User: The target is an oxidoreductase, possibly just one domain of it: MAWWRRRKGGRTSGGSAAPSKDDARRARKHFTEFASSRRGVEAFVEPATHVTATTVILIAHDGEWTRRAVASREDGFRIATELQLPTYDVNQTGYPQRMRDWNARQRGR
The starting binder is a nanobody: QVQLVESGGALVQPGGSLRLSCAASGFTVSTSFMRWYRQAPGKEREWVAGIAANSGSTSYEDSVEGRFTISRDDARNTVYLQMNSLKPEDTAVYYCTKRELIPASNKYKEYWGQGTQVTVSS

This is the structural model for those sequences.
């Protein structure tokens, strides 16, 4: 269960209601830090559903990823463009295999 | 040819202020994702601040937020880092960087200056 501390580190599940202004600011800061500290980062915009807000997931060269809600699809693309990242709509491209491989390594084997 | 030249590093006392400059040539800073990094002796480079392409939205690493301000002067094609309330832990070589998206390869390239030394010591 989500018994984790509230520190940053990705224990909080992503994607829910549209972000507040403070949440949006923190997300942009987080994406900037992630994109700046890792190689081969690409951005994937995940469209909203009836139960989740629009999200952006950044995926590094080794498959490590981070995800945050954004205000809209347009905002997701704008954020990624401002960080000059290769950017995709996940409904058109899917996720890269390196993300699935990363997730498998996190489970152990 | 892309060039980034940092200047303004100095020895200052704790609580002091400095402004670093990053003079750019071969590209336009206002349409580039520009960032400052720093590297203390024996440590890896760490991100300090960034200014987004076009909009100019700024972001800061937690330990410098409220003390440092990144800005740009489009007419001079220069990026600045105003550093206030300096602490000994801010001692580092400061680097300016630019990111370029390479459309044909769907990859990006990072350009780095040679750095400017900031030393905060009593």
């Amino acid at each position: 269960m989500a018994w984790w501390r509230r520190r940053k580190g990705g224990r909080t599940s992503g994607g829910s209601a549209a972000p507040s202004k403070d949440d949006a600011r923190r997300a942009r800061k987080h994406f900037t830090e992630f994109a700046s500290s890792r190689r081969g980062v690409e951005a994937f915009v995940e469209p909203a559903t009836h139960v989740t807000a629009t999200t952006v997931i950044l995926i590094a060269h080794d498959g490590e990823w981070t995800r945050r809600a954004v205000a809209s699809r347009e905002d997701g693309f704008r954020i990624a463009t401002e960080l000059q990242l290769p950017t995709y709509d996940v409904n058109q491209t899917g996720y890269p295999q390196r993300m699935r491989d990363w997730n498998a390594r996190q489970r152990g084997r | 040819q892309v060039q980034l030249v940092e200047s303004g590093g100095a020895l200052v006392q704790p609580g002091g202020s400095l402004r670093l400059s990053c003079a750019a040539s071969g590209f336009t800073v206002s349409t580039s994702f520009m960032r400052w990094y720093r590297q203390a002796p024996g440590k890896e480079r760490e991100w300090v601040a960034g200014i987004a392409a076009n909009s100019g939205s700024t972001s800061y690493e937690d330990s410098v937020e409220g003390r440092f301000t990144i800005s740009r002067d489009d007419a001079r094609n220069t990026v600045y880092l105003q550093m206030n309330s300096l602490k000994p832990e801010d001692t580092a070589v400061y680097y300016c960087t630019k990111r370029e998206l390479i459309p044909a390869s769907n990859k990006y390239k990072e350009y780095w200056g040679q750095g400017t030394q900031v030393t905060v010591s009593s």
How does it sit?

Expert: All structures and binding effects here are computed, not measured. Numbering is sequential along each chain, not by an antibody scheme.

The binder's F33, in CDR1, lies between two target helices, against T32, L83 and Q84. Framework residues Y37 and W47 meet the first helix around target S36, and CDR2 meets the second at target E82. CDR3 reaches the loops beyond both.

User: Can T31N be regarded as beneficial for engaging the target?

Expert: No, it is predicted to be inconsequential, and it is not kept. Either residue at this CDR1 position only grazes target Q84, although some nearby contacts shift.

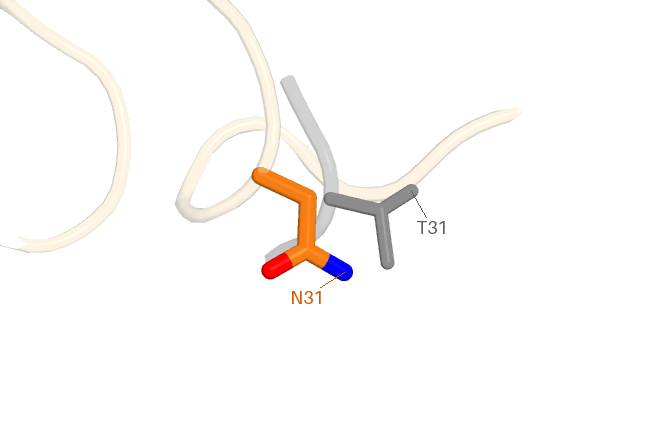
T31N, with the old side chain gray, the new one orange, and no target residue (blue in other close-ups) near enough to draw. Throughout, dashed lines are the polar contacts of just the one model drawn; only those that persist from model to model count as bonds in the text.

User: Is the R35Y mutant predicted to bind more strongly?

Expert: No, it appears to bind far more weakly, with no reliable placement on the target. The binder's R35, in CDR1, only brushes target S36, so its contacts do not explain the loss.

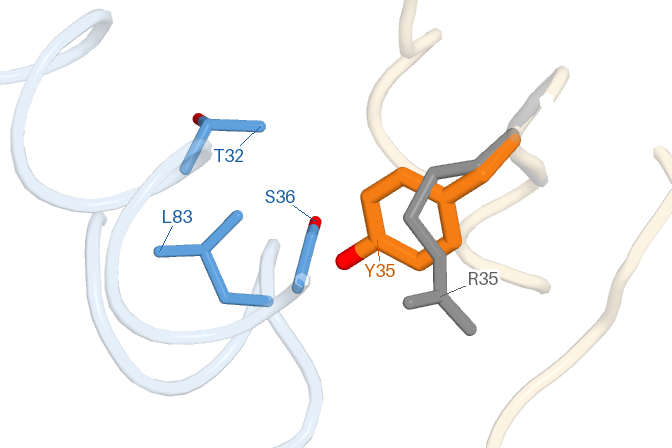
R35Y laid onto the earlier pose, with target T32, S36 and L83.

User: Would F33Y bind less well than the best design so far?

Expert: Yes, weaker binding is predicted, and the mutant's position is uncertain. The binder's F33 rests against target T32, L83 and Q84, where an added hydroxyl may be hard to accommodate.

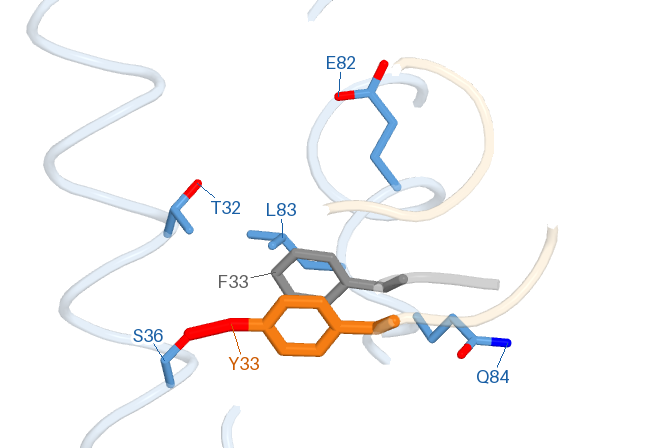
F33Y with target T32, L83 and Q84.

User: Does F33V weaken binding?

Expert: Yes, greatly, in the prediction, and no dependable arrangement emerges. Valine is hydrophobic but probably too short to replace the ring between the helices.

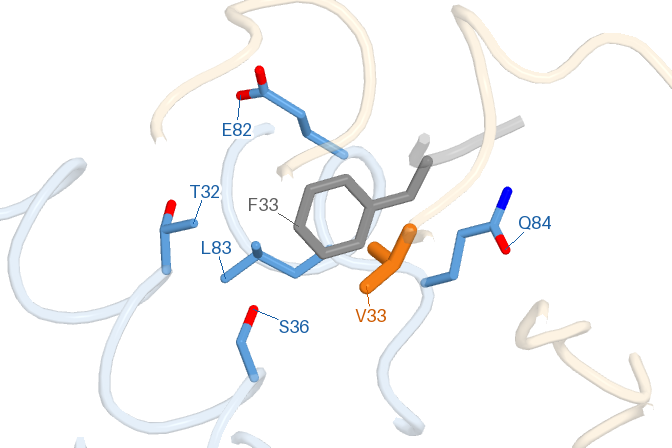
F33V with target T32, L83 and Q84.

User: Can R35H be considered beneficial?

Expert: No, it is predicted to be detrimental, though less so than tyrosine, and the complex is poorly defined. Arginine's flexibility or charge may matter despite its slight contact.

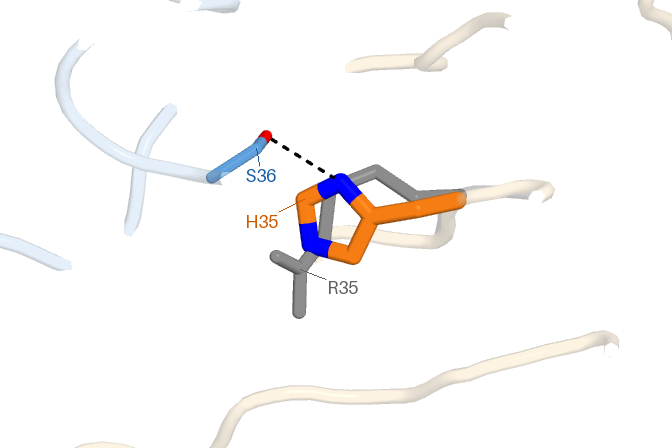
R35H with target S36.

User: Is R99P expected to bind more strongly?

Expert: No, it appears weaker, with no settled placement. The binder's R99, in CDR3, hydrogen-bonds to the backbone of target A35 and L83 and leans on Q84. Proline cannot donate those bonds.

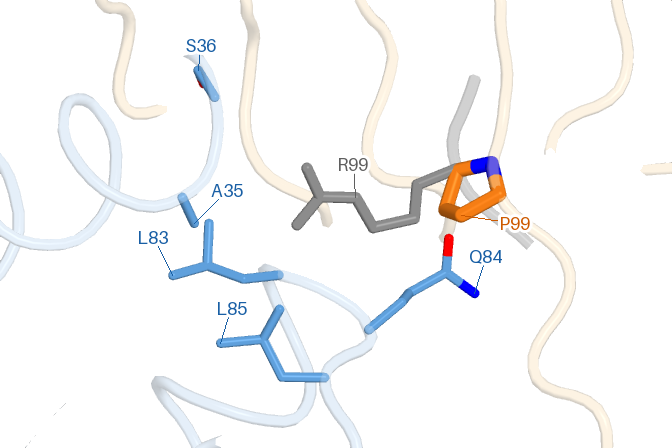
R99P with target A35, L83 and Q84.

User: Would F33R bind less well?

Expert: Yes, it is predicted to bind far less well and cannot be placed reliably. Arginine probably pays a price for bringing charge against the target's hydrophobic L83.

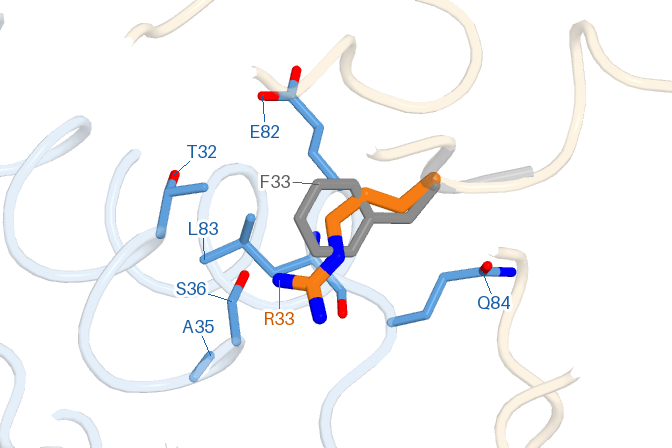
F33R laid onto the earlier pose, with target T32, L83 and Q84.

User: Does F33I weaken binding?

Expert: Yes, predicted binding drops sharply, leaving the geometry unclear. Branched isoleucine seems a poor substitute for a flat ring, suggesting that shape matters as well as hydrophobicity.

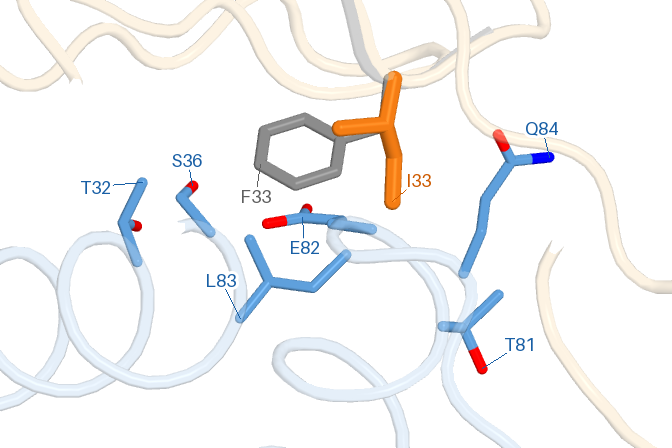
F33I laid onto the earlier pose, with target T32, L83 and Q84.

User: Is R99F beneficial for engagement?

Expert: No, its computed effect is detrimental, and its pose is doubtful. Phenylalanine offers bulk but cannot reproduce arginine's hydrogen bonds to the target backbone.

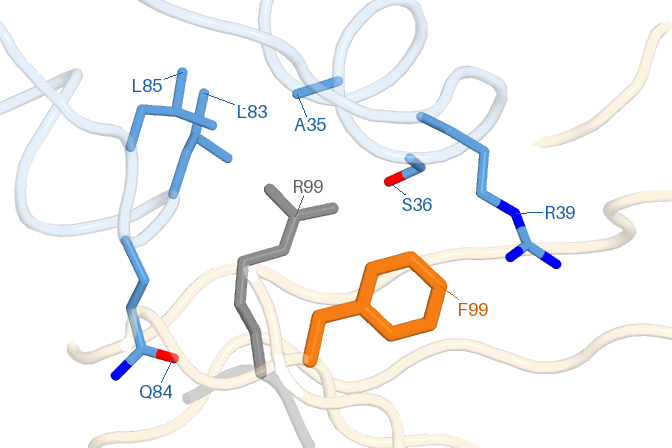
R99F with target A35, L83 and Q84.

User: Is S59E predicted to bind more strongly?

Expert: No, it appears far weaker and finds no convincing fit. The binder's S59, in CDR2, sits against target T32, where a longer, charged side chain may crowd the helix.

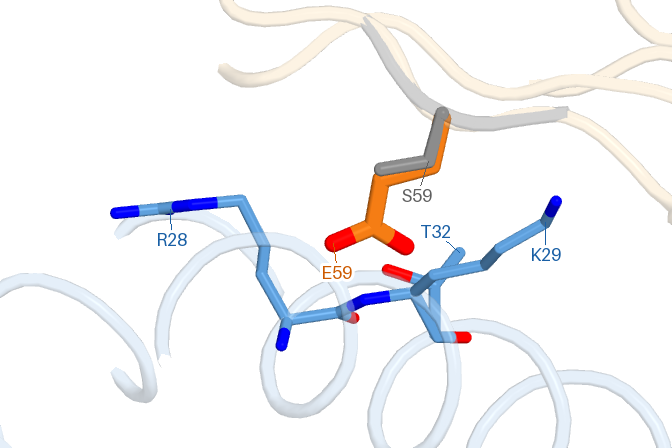
S59E laid onto the earlier pose, with target R28, K29 and T32.

User: Would the L101D mutant bind less well?

Expert: Yes, much weaker binding is expected, with no trustworthy structure. The binder's L101, in CDR3, rests on target P86, a nonpolar surface that probably suits aspartate poorly.

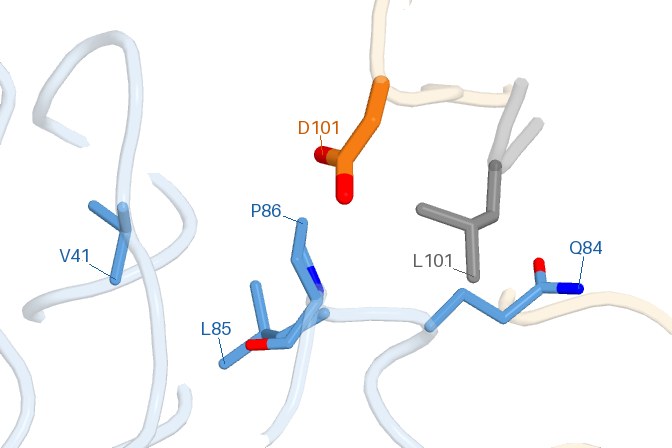
L101D laid onto the earlier pose, with target V41, Q84, L85 and P86.

User: Does F33A weaken binding?

Expert: Yes, the modelled loss is large, and the placement is unresolved. A methyl group would probably leave a gap between target T32 and L83.

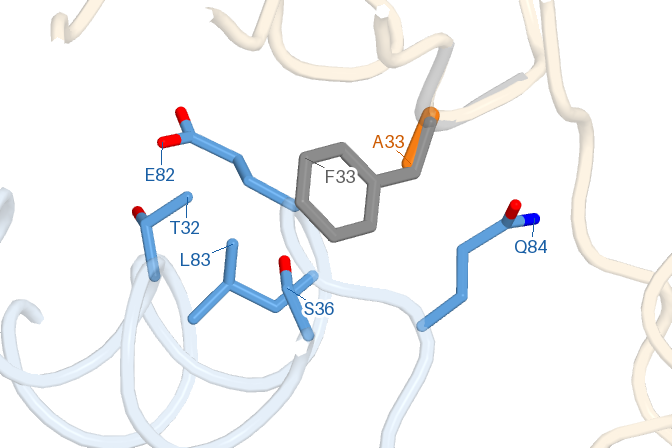
F33A laid onto the earlier pose, with target T32, L83 and Q84.

User: Can A52S be regarded as beneficial?

Expert: Yes, it is predicted to help, and it replaces the start as the best design so far. Both residues at this CDR2 position touch target E82. Elsewhere, binder F33 gains contact with target A35 and S36, and binder W47 with target S37, while binder D62 loses its salt bridge to target K29. The benefit may come from this resettling.

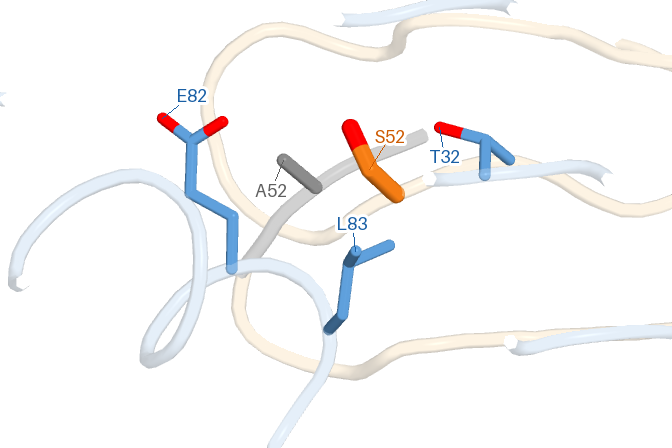
A52S with target T32, E82 and L83.

User: With A52S kept, is S57D predicted to bind more strongly?

Expert: No, it appears comparable, so serine stays. This CDR2 substitution trades a hydrogen bond to target T32 for packing and a salt bridge with target R28. Repulsion from nearby target E82 may offset the gain.

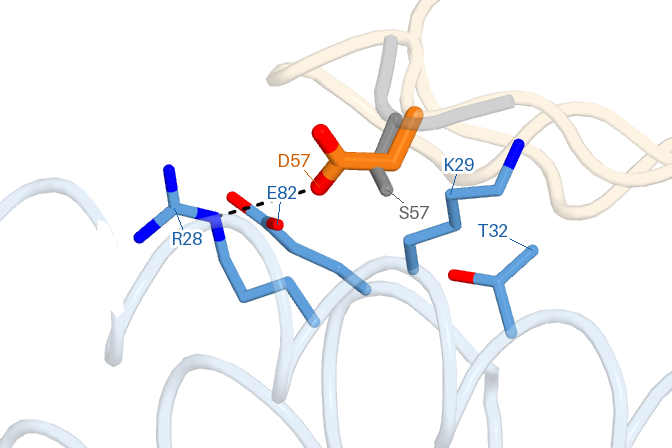
S57D with target R28, K29, T32 and E82.

User: Would F33N bind less well than the best design so far?

Expert: Yes, far less well by prediction, with no clear binding mode. The binder's F33 now lies against target A35, S36, L83 and Q84, a surface that small, polar asparagine is unlikely to cover.

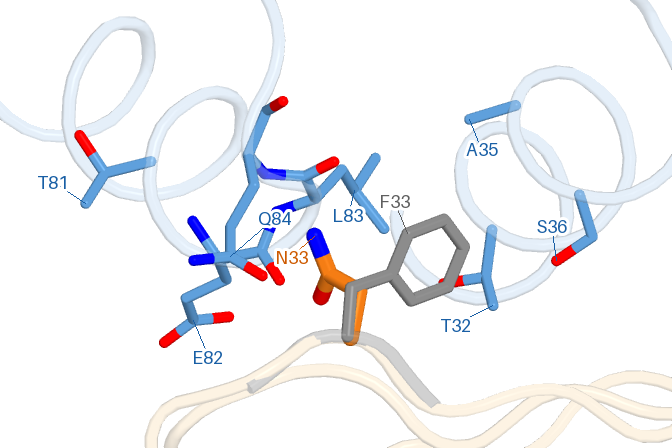
F33N laid onto the earlier pose, with target A35, S36, L83 and Q84.

User: Does R99N weaken binding?

Expert: Yes, it is predicted to. Asparagine loses arginine's backbone hydrogen bonds and only skims target L83 and Q84. Binder R35 gains bonds to the backbone of target A35 and R38, and binder E110 meets target R39, but these apparently do not compensate.

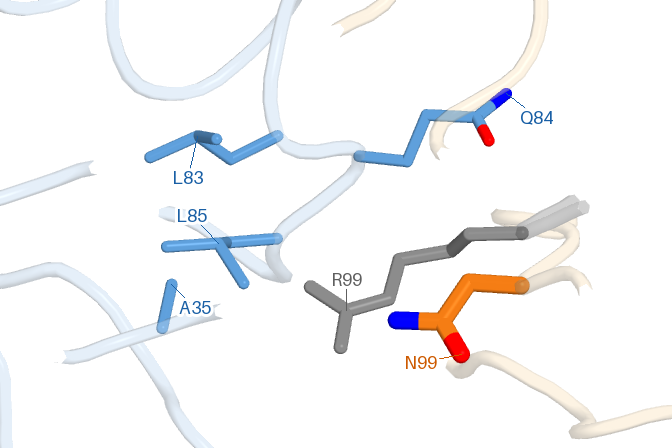
R99N with target A35, L83, Q84 and L85.

User: Can A53N be considered beneficial?

Expert: No, it is predicted to be highly detrimental and yields no reliable complex. The binder's A53, in CDR2, touches target E82, and their backbones share a hydrogen bond. A larger side chain may disrupt that close approach.

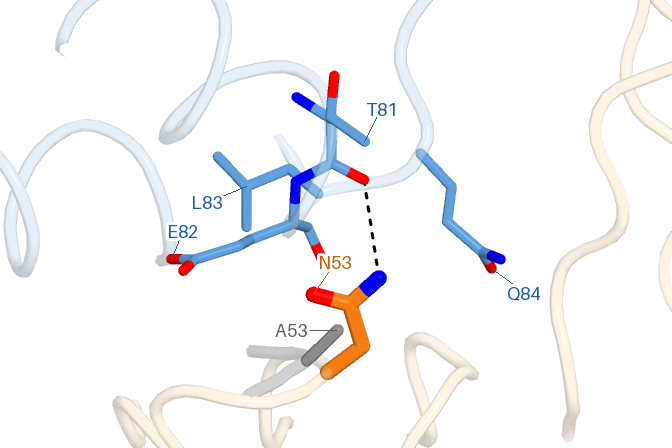
A53N with target T81, E82, L83 and Q84.

User: Is S59G predicted to bind more strongly?

Expert: Yes, it appears stronger, making A52S/S59G the best design so far. Serine presses on target T32 and E33, whereas glycine hardly reaches them. The backbone of binder Y60 now hydrogen-bonds to target E33, and binder S57 to the backbone of target R28. Binder D62 no longer sits near the like charge of target E33, although binder R99 and Y108 lose bonds to the target backbone at L83 and G40, respectively. Removing the side chain may let this stretch settle against the helix.

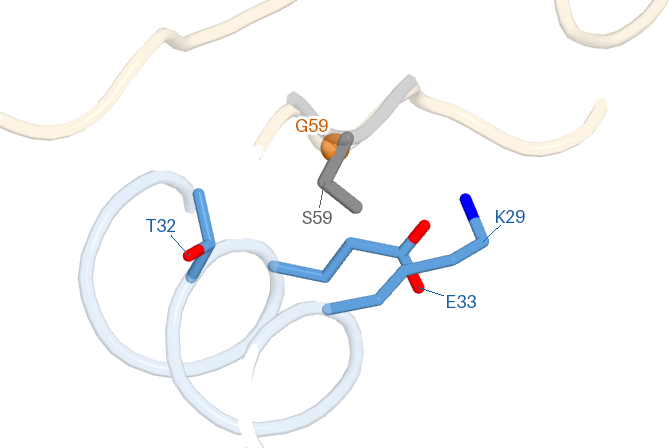
S59G with target K29, T32 and E33.

User: Would S57D, added to A52S/S59G, bind less well?

Expert: No, it is predicted to bind better, and it is kept. Serine's hydrogen bonds to target T32 and the R28 backbone give way to packing and a salt bridge with R28, still near target E82. Binder S55 gains a hydrogen bond to target R78, and binder R99 recovers its bond to target L83. Aspartate's own contacts match those it makes without S59G, so its benefit seems to depend on the surrounding fit.

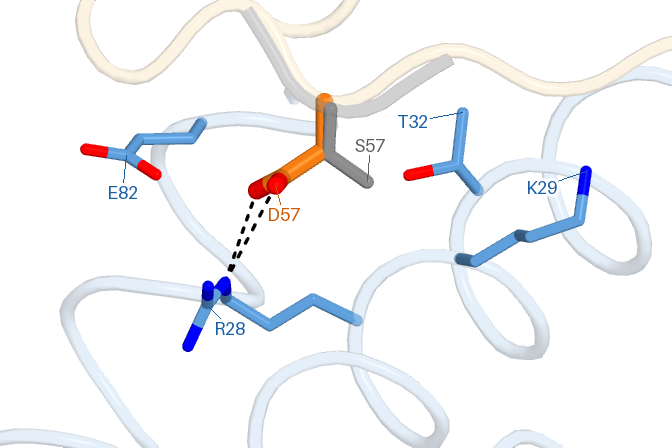
S57D with target R28, K29, T32 and E82.

User: Which design is best overall?

Expert: A52S/S57D/S59G, which has a confidently modelled interface and is predicted to bind far better than the start: QVQLVESGGALVQPGGSLRLSCAASGFTVSTSFMRWYRQAPGKEREWVAGISANSGDTGYEDSVEGRFTISRDDARNTVYLQMNSLKPEDTAVYYCTKRELIPASNKYKEYWGQGTQVTVSS

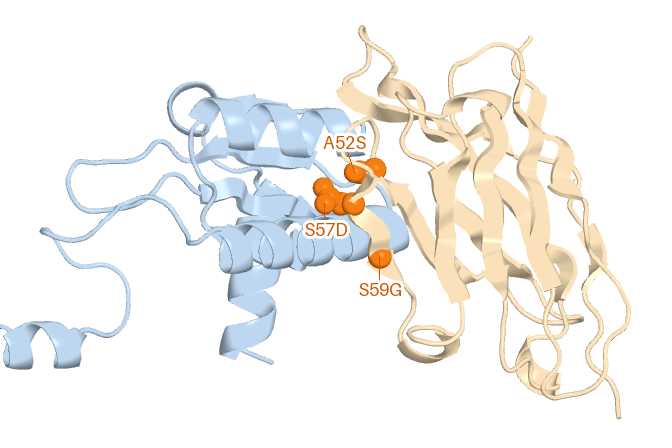
The final complex, target pale blue and binder pale orange, with the side chains of A52S/S57D/S59G as orange spheres.

User: What does this target want from a binder?

Expert: The predictions favor phenylalanine at binder position 33, between the helices, with tyrosine the least damaging replacement tried. They favor R99 as a long hydrogen-bond donor to the target backbone, hydrophobic L101 against target P86, and R35 over histidine or tyrosine. In CDR2 they favor small residues, S52 and A53 beside target E82 and G59 facing the first helix, with acidic D57 pairing with target R28 once G59 is present. Binder Y37, W47, N106 and Y108 also line the interface but are not varied here.

The predictions disfavor losing the ring at binder position 33, replacing either arginine, putting an acid at 101, or placing larger polar side chains at 53 or 59.